Biochemist: A tyrosine on one of the target's strands lies against the nanobody's CDR3. What are the two proteins?

The target, a Pseudomonas NIPSNAP family protein: MITCHVKYVIDPYQVAAFERYSRQWIGIVTRLGGYHHGYFLPAEGANNIAYCMFSFASLADYERYRQQSAQDAECVGLVEEATELKFIVSYERSFLRPVLE

The starting nanobody: EVQLVESGGGLVQAGGSLRLSCAASGFISSNYNATWYRQAPGKEREWVAAITSGGTTYYADSVKGRFTISRDNSKNTVYLQMNSLKPEDTAVYYCNVRDKKRPFYFESYWGQGTQVTVSS

Predicted complex (target, then binder):
């Protein structure tokens, strides 16, 4: 199993737009064969940092997900909206091996 | 060991209906998500429909309004009702179950596939 961790730097004046975006991606990962562990949005402290985590059975499954999402109308539309509104300033993806016991 | 068995495939005329089943043999929890995939000859496997443990459903644009995914947790079974079938729906249909075993961990199971052939 491989876990993707994403750190987002977001526009603190557009957190509501980021929240709507994140809800759609939970569904997308789920229907495209992954398992989403959730988004974590600013509450206290830094007002512009968010995280998410999701997993796939393998890196090969993650690569298939990336290929499918690149041609998926919902995914393309979400990326275009995020690009137009600029509510995501930057992000960093890490691919991690879980240790749970 | 968990195994998934798909059934309900076959040959059907265009406009017809089939109901696919994906049944788990062995222990799975009630906390699983499932996705139906299909693969036509010479093409990559594509997603068709998905259902969450909470009952939320998703459909590919090509099947919306024609296919319905459902689940029966008492039987550990996922269904795909396929109506208004088209020749383009011809494929091997695969069931994938992602069973949440504990926080941040799931096990993934695949069936062997069931052939659906839609004649024009």
């Amino acid at each position: 199993m491989i876990t993707c961790h994403v750190k987002y730097v977001i526009d603190p004046y557009q957190v509501a737009a980021f929240e709507r975006y994140s809800r759609q991606w939970i569904g997308i990962v789920t229907r495209l064969g992954g398992y989403h562990h959730g988004y974590f949005l600013p509450a206290e402290g830094a007002n512009n940092i968010a995280y998410c985590m999701f997993s796939f059975a393998s890196l090969a499954d993650y690569e298939r997900y990336r290929q499918q999402s690149a041609q998926d109308a919902e995914c393309v539309g979400l990326v275009e909206e995020a690009t137009e509104l600029k509510f995501i300033v930057s992000y960093e993806r890490s691919f991690l091996r879980p240790v749970l016991e | 060991e968990v195994q998934l068995v798909e059934s309900g495939g076959g040959l059907v005329q265009a406009g017809g209906s089939l109901r696919l089943s994906c049944a788990a043999s062995g222990f799975i929890s009630s906390n699983y998500n499932a996705t139906w995939y299909r693969q036509a000859p010479g093409k990559e496997r594509e997603w068709v429909a998905a259902i969450t443990s909470g009952g939320t459903t998703y459909y590919a644009d090509s099947v919306k309004g024609r296919f319905t995914i459902s689940r029966d947790n008492s039987k550990n079974t996922v269904y795909l009702q396929m109506n208004s079938l088209k020749p383009e729906d011809t494929a091997v249909y695969y069931c994938n179950v992602r069973d949440k075993k504990r926080p941040f961990y799931f096990e993934s199971y695949w069936g062997q596939g069931t052939q659906v052939t839609v004649s024009s």

Structural biologist: That is the target's Tyr35, numbering each chain sequentially. Every structure and binding change here is a computed prediction, not an observation.

Biochemist: The binder's Tyr105, in CDR3, touches target Met1 and Leu100. Does Y105I leave predicted binding better or worse?

Structural biologist: Neither; it looks about equal. Isoleucine keeps Leu100 and trades Met1 for target Pro98, so another hydrophobic side chain apparently serves. The starting design remains our template.

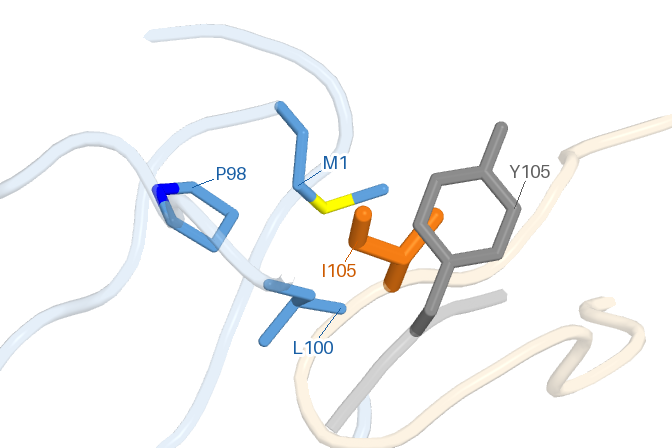
Y105I beside target Met1, Pro98 and Leu100, with the old side chain gray, the new one orange and target residues blue. Only one of the repeated predictions is pictured each time, with dashes for its possible hydrogen bonds; some don't hold up in repeat predictions, and the text doesn't count them.

Biochemist: The binder's Ser29 and Asn31, in CDR1, make no lasting target contact. What is the predicted effect of S29T/N31A?

Structural biologist: Positive, so this mutant becomes the template. Ala31's backbone hydrogen-bonds to target Tyr35, while Thr29 stays uninvolved. Binder Asn33 and Thr35 gain hydrogen bonds to the target's backbone, though some contacts elsewhere disappear. CDR1 may sit better, but neither substitution can be credited alone.

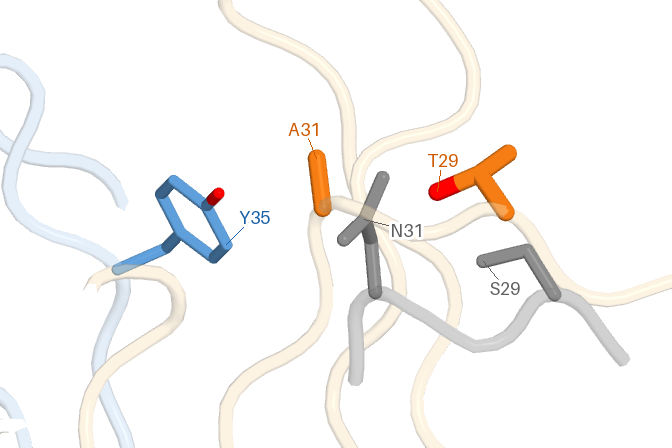
S29T/N31A, with target Tyr35.

Biochemist: In CDR3, Phe104 rests against target His37 and Met53, while Glu107 has no regular partner. Is F104Y/E107K a predicted gain, loss or neutral?

Structural biologist: A large loss. Tyr104 only grazes target Leu100, Lys107 finds no partner, and the new hydrogen bonds from binder Asn33 and Thr35 go. The hydroxyl may suit that site poorly, but the charge reversal could also be responsible.

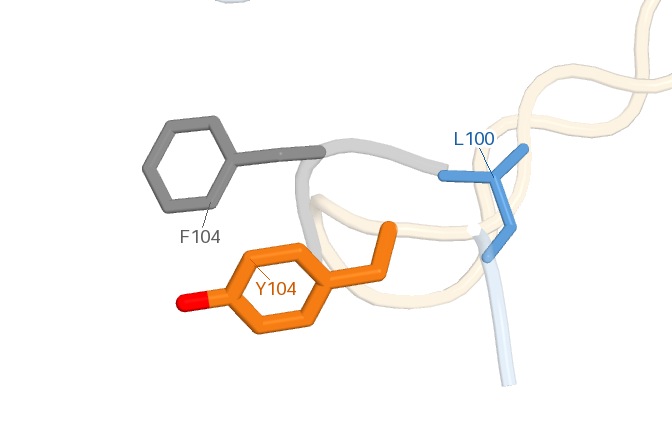
F104Y near target Leu100, with the old binder laid onto the new pose.

Biochemist: Ile51, in CDR2, just brushes target Thr30. Is I51V expected to bind better or worse?

Structural biologist: Better, and we carry it forward. Valine is equally peripheral, so the effect is probably indirect. Binder Ser53 now hydrogen-bonds to target Tyr35, binder Tyr58 bonds to target Arg23's backbone, and binder Pro103 meets target Leu100. Some contacts with target Thr30 and Arg31 are lost.

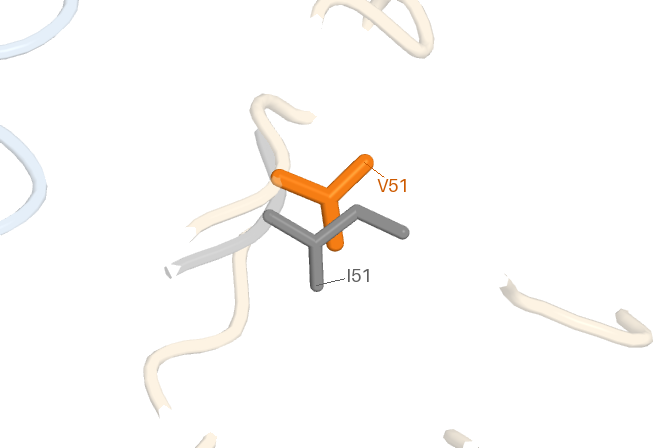
I51V, with no target residue close enough to draw.

Biochemist: Its neighbor Thr52 lightly touches Ile26 and Thr30 on the target's helix. What does T52P do to computed binding?

Structural biologist: The effect is positive, and Pro52 joins the template. It sits more firmly against both residues. Its compact, nonpolar ring probably fits the helix surface and may stiffen CDR2.

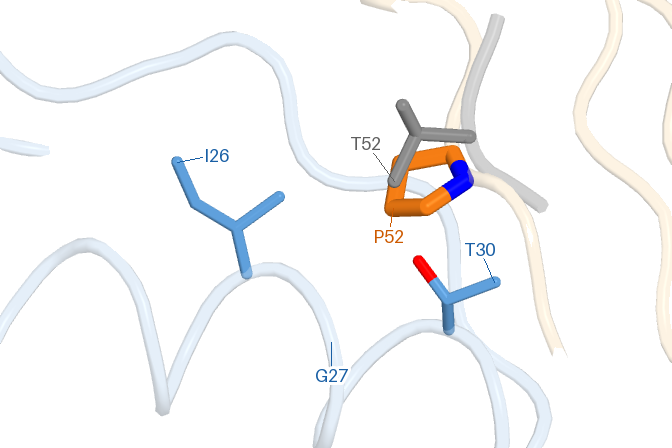
T52P beside target Ile26, Gly27 and Thr30.

Biochemist: Tyr32, in CDR1, only skims target Tyr35. How would you label Y32L?

Structural biologist: A predicted loss, so Tyr32 stays. Leucine makes no lasting target contact, although binder Asn33 picks up Tyr35. The aromatic ring may support the loop, since so faint a contact explains little.

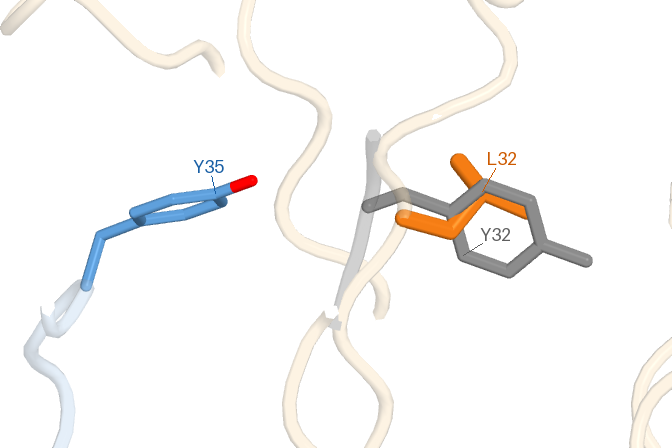
Y32L near target Tyr35.

Biochemist: Tyr58, in CDR2, lies over target Gly27 and hydrogen-bonds to target Arg23's backbone. Better or worse with Y58F?

Structural biologist: Neither; predicted binding is about equal, and the template stands. Phenylalanine gives up the hydrogen bond but keeps Gly27 and reaches target Gln24. The hydroxyl seems dispensable.

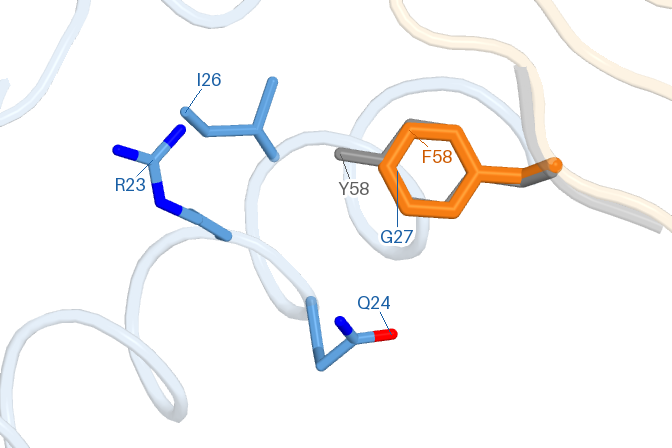
Y58F against target Arg23, Gln24, Ile26 and Gly27.

Biochemist: And the effect of Y58S, which removes that ring from Gly27?

Structural biologist: Strongly negative in the prediction. Serine hardly reaches target Gly27 and Arg31, and binder Ala50's new contact with Arg31 does not compensate. Glycine leaves a flat patch on a helix, which a ring probably covers much better.

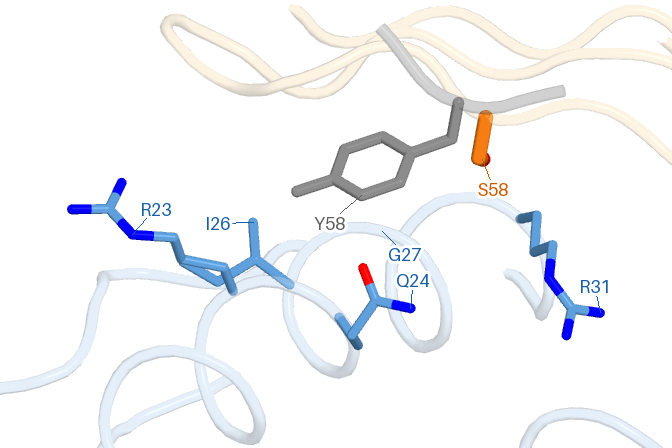
Y58S with target Arg23, Gln24, Ile26, Gly27 and Arg31.

Biochemist: The template's Tyr105 now touches target Met1, Pro98 and Leu100, and hydrogen-bonds to Pro98's backbone. Is Y105W a gain, loss or neutral?

Structural biologist: A large predicted loss. Tryptophan keeps Met1 and Leu100 but loses Pro98. Binder Pro103 also lets go of Leu100, and Phe104 of Pro98. The larger ring may push this stretch of CDR3 out of place.

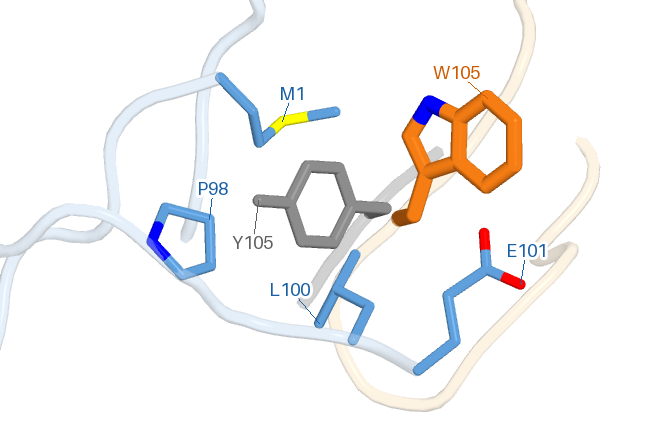
Y105W among target Met1, Pro98, Leu100 and Glu101.

Biochemist: Pro52 nestles against target Ile26 and Thr30. Should P52F bind better or worse?

Structural biologist: Far worse, by prediction. Phenylalanine touches the same residues, but binder Asn33 loses its hydrogen bond to target Gly34's backbone. Extra bulk, or the loss of proline's rigidity, may disturb the neighboring loop.

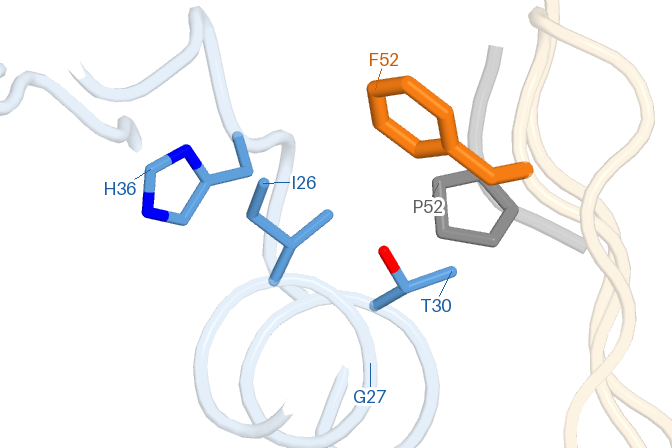
P52F with target Ile26, Gly27, Thr30 and His36.

Biochemist: Phe106, in CDR3, sits among target Met1, Tyr35, Ser55, Phe56 and Ala57. What is the effect of F106Q?

Structural biologist: Strongly negative for predicted binding. The mutant cannot be placed reliably on the target, so its contacts are unknown. A flexible, polar amide probably cannot replace a ring anchored there.

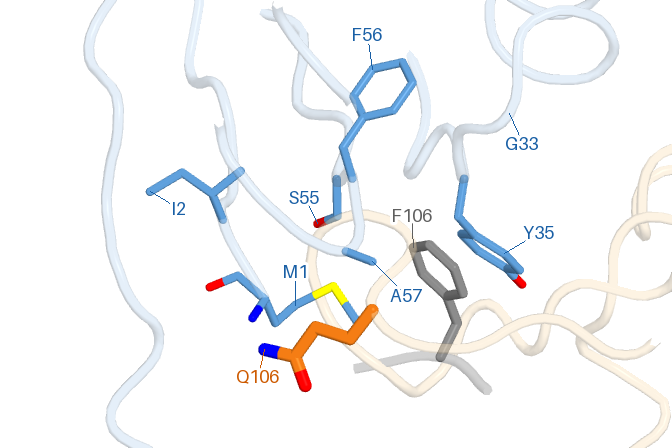
F106Q laid onto the earlier design's pose, with target residues including Met1, Tyr35, Ser55 and Phe56.

Biochemist: Arg98, in CDR3, touches target Gly33 and hydrogen-bonds to the backbone of Thr30 and Gly34. Your label for R98H?

Structural biologist: A large computed loss. Histidine keeps Gly33 and Gly34 but misses Thr30. Binder Asn33 and Ser53 lose their hydrogen bonds, and Pro103 its target contact. Arginine's reach and multiple donors probably suit the carbonyls where the target's helix ends.

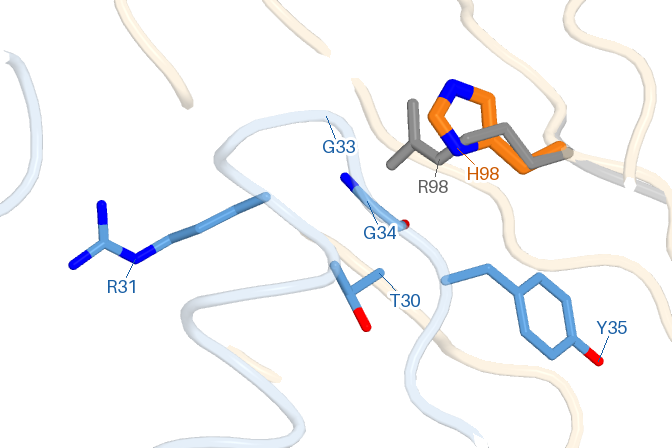
R98H beside target Thr30, Arg31, Gly33, Gly34 and Tyr35.

Biochemist: Back to Phe106, in its niche between target Met1, Tyr35 and Phe56. Is F106S better or worse than the template?

Structural biologist: It is predicted to be far worse, again without a trustworthy placement. Polar replacements of different lengths both fare badly, suggesting that this niche needs hydrophobic bulk.

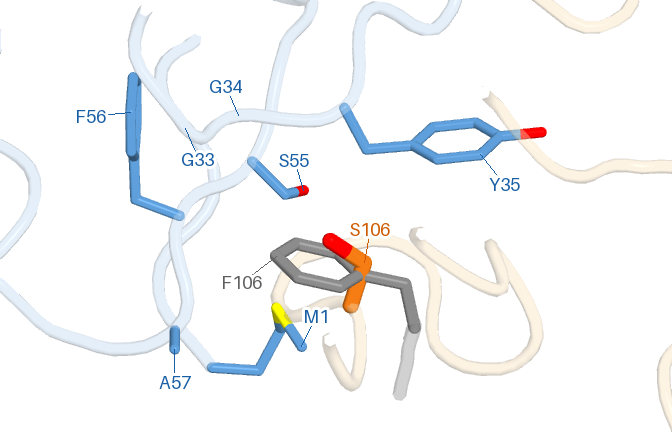
F106S laid onto the earlier design's pose, with target residues including Met1, Tyr35, Ser55 and Phe56.

Biochemist: In CDR2, Ser53 hydrogen-bonds to target Tyr35, while Tyr58 engages target Arg23 and Gly27. What effect does S53F/Y58L have?

Structural biologist: A negative one, as modelled. Phe53 leans on Tyr35 and Leu58 on Gly27, but both hydrogen bonds vanish. Losing Ser53's hydroxyl or Tyr58's ring could explain it; this mutant cannot separate them.

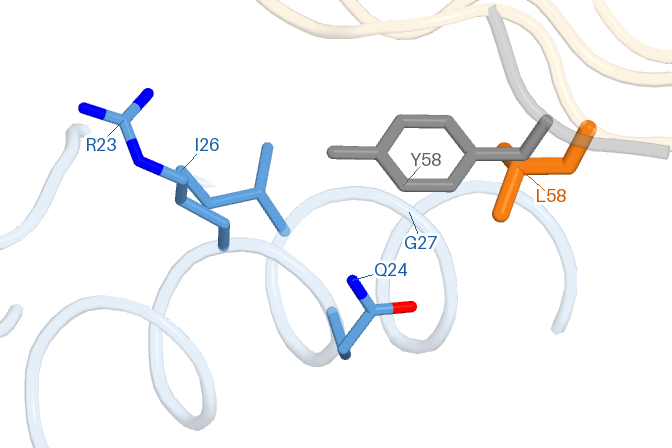
The Y58L substitution with target Arg23, Gln24, Ile26 and Gly27.

Biochemist: Pro103 touches target Leu100, and Tyr105 spans target Met1, Pro98 and Leu100. Gain, loss or neutral for P103M/Y105K?

Structural biologist: A predicted loss. Met103 only brushes Leu100. Lys105 retains Pro98 and Leu100 but loses Met1 and the backbone hydrogen bond. A looser loop or a charge beside nonpolar residues might be the cause.

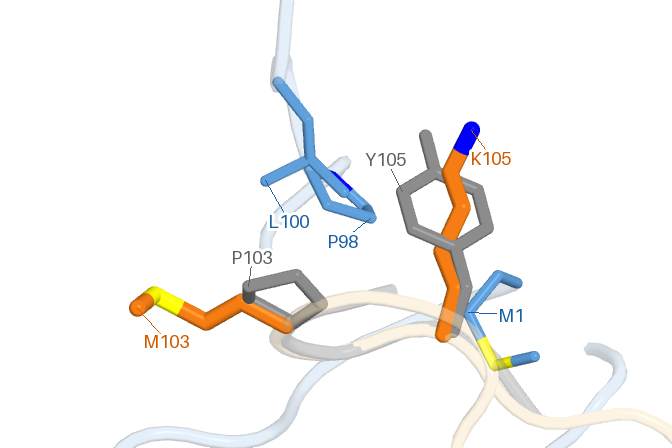
P103M/Y105K beside target Met1, Pro98 and Leu100.

Biochemist: Y58M replaces the tyrosine that holds target Arg23 and Gly27. Better or worse?

Structural biologist: Far worse in the computation. Methionine still touches Gly27 but cannot make the Arg23 bond. Binder Pro52 loses target Thr30, while Ala50 gains target Arg31. Since phenylalanine is tolerated, the missing flat ring is the likelier problem.

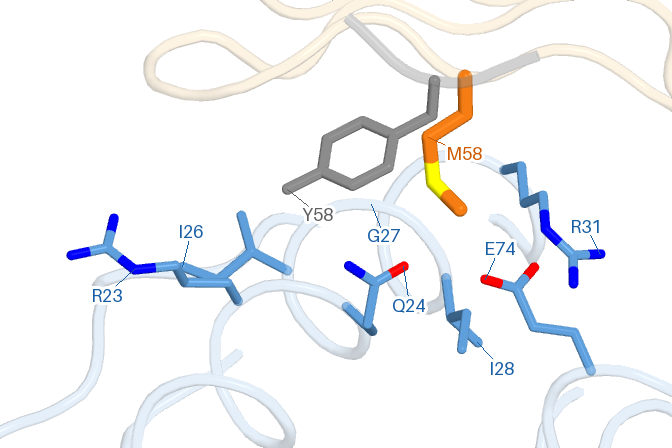
Y58M with target residues including Arg23, Gln24, Gly27 and Arg31.

Biochemist: Arg102, in CDR3, lies against target Leu100. What is the expected effect of R102H?

Structural biologist: Negative. Histidine keeps that contact, but binder Pro103 loses Leu100 and Tyr105 loses its hydrogen bond to target Pro98. Arginine may help position the loop.

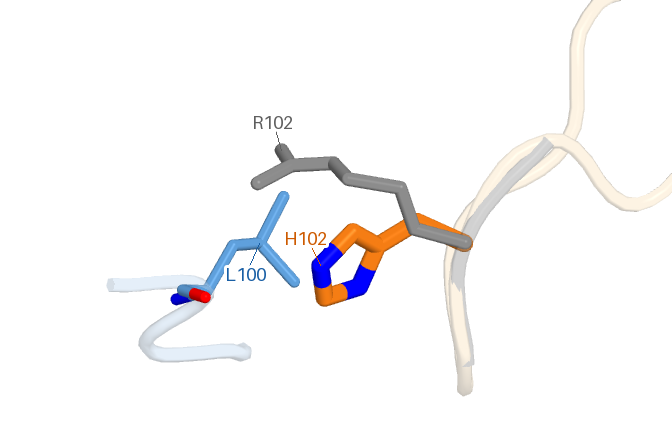
R102H beside target Leu100.

Biochemist: Which design comes out best overall?

Structural biologist: The template carrying S29T/N31A/I51V/T52P. It is predicted to bind far better than the start, with a confidently modelled interface.

Its sequence: EVQLVESGGGLVQAGGSLRLSCAASGFITSAYNATWYRQAPGKEREWVAAVPSGGTTYYADSVKGRFTISRDNSKNTVYLQMNSLKPEDTAVYYCNVRDKKRPFYFESYWGQGTQVTVSS

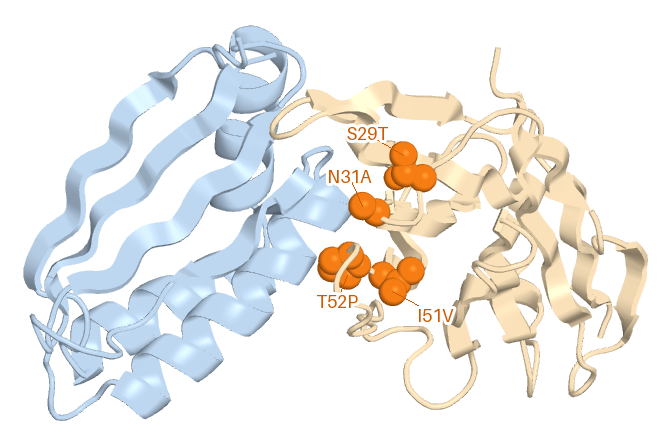
The final complex, target pale blue and binder pale orange, with side chains that differ from the start as orange spheres.

Biochemist: So what does this target want from a binder?

Structural biologist: The predictions favor nonpolar anchors supported by hydrogen bonds to its backbone. In CDR3, keep Phe106 in the niche beside target Tyr35, Arg98 at the helix end, and Arg102 by target Leu100. Position 105 takes tyrosine, or isoleucine in the starting design. Pro103 and Phe104 are worth retaining, though neither is tested alone.

Along the target's helix, they favor compact Pro52 and an aromatic ring at binder position 58, with Val51 probably helping indirectly. In CDR1, they favor Tyr32 and the Thr29/Ala31 pair. They argue against polar residues at 106, shortening Arg98, removing the ring at 58, and oversized rings at 52 or 105.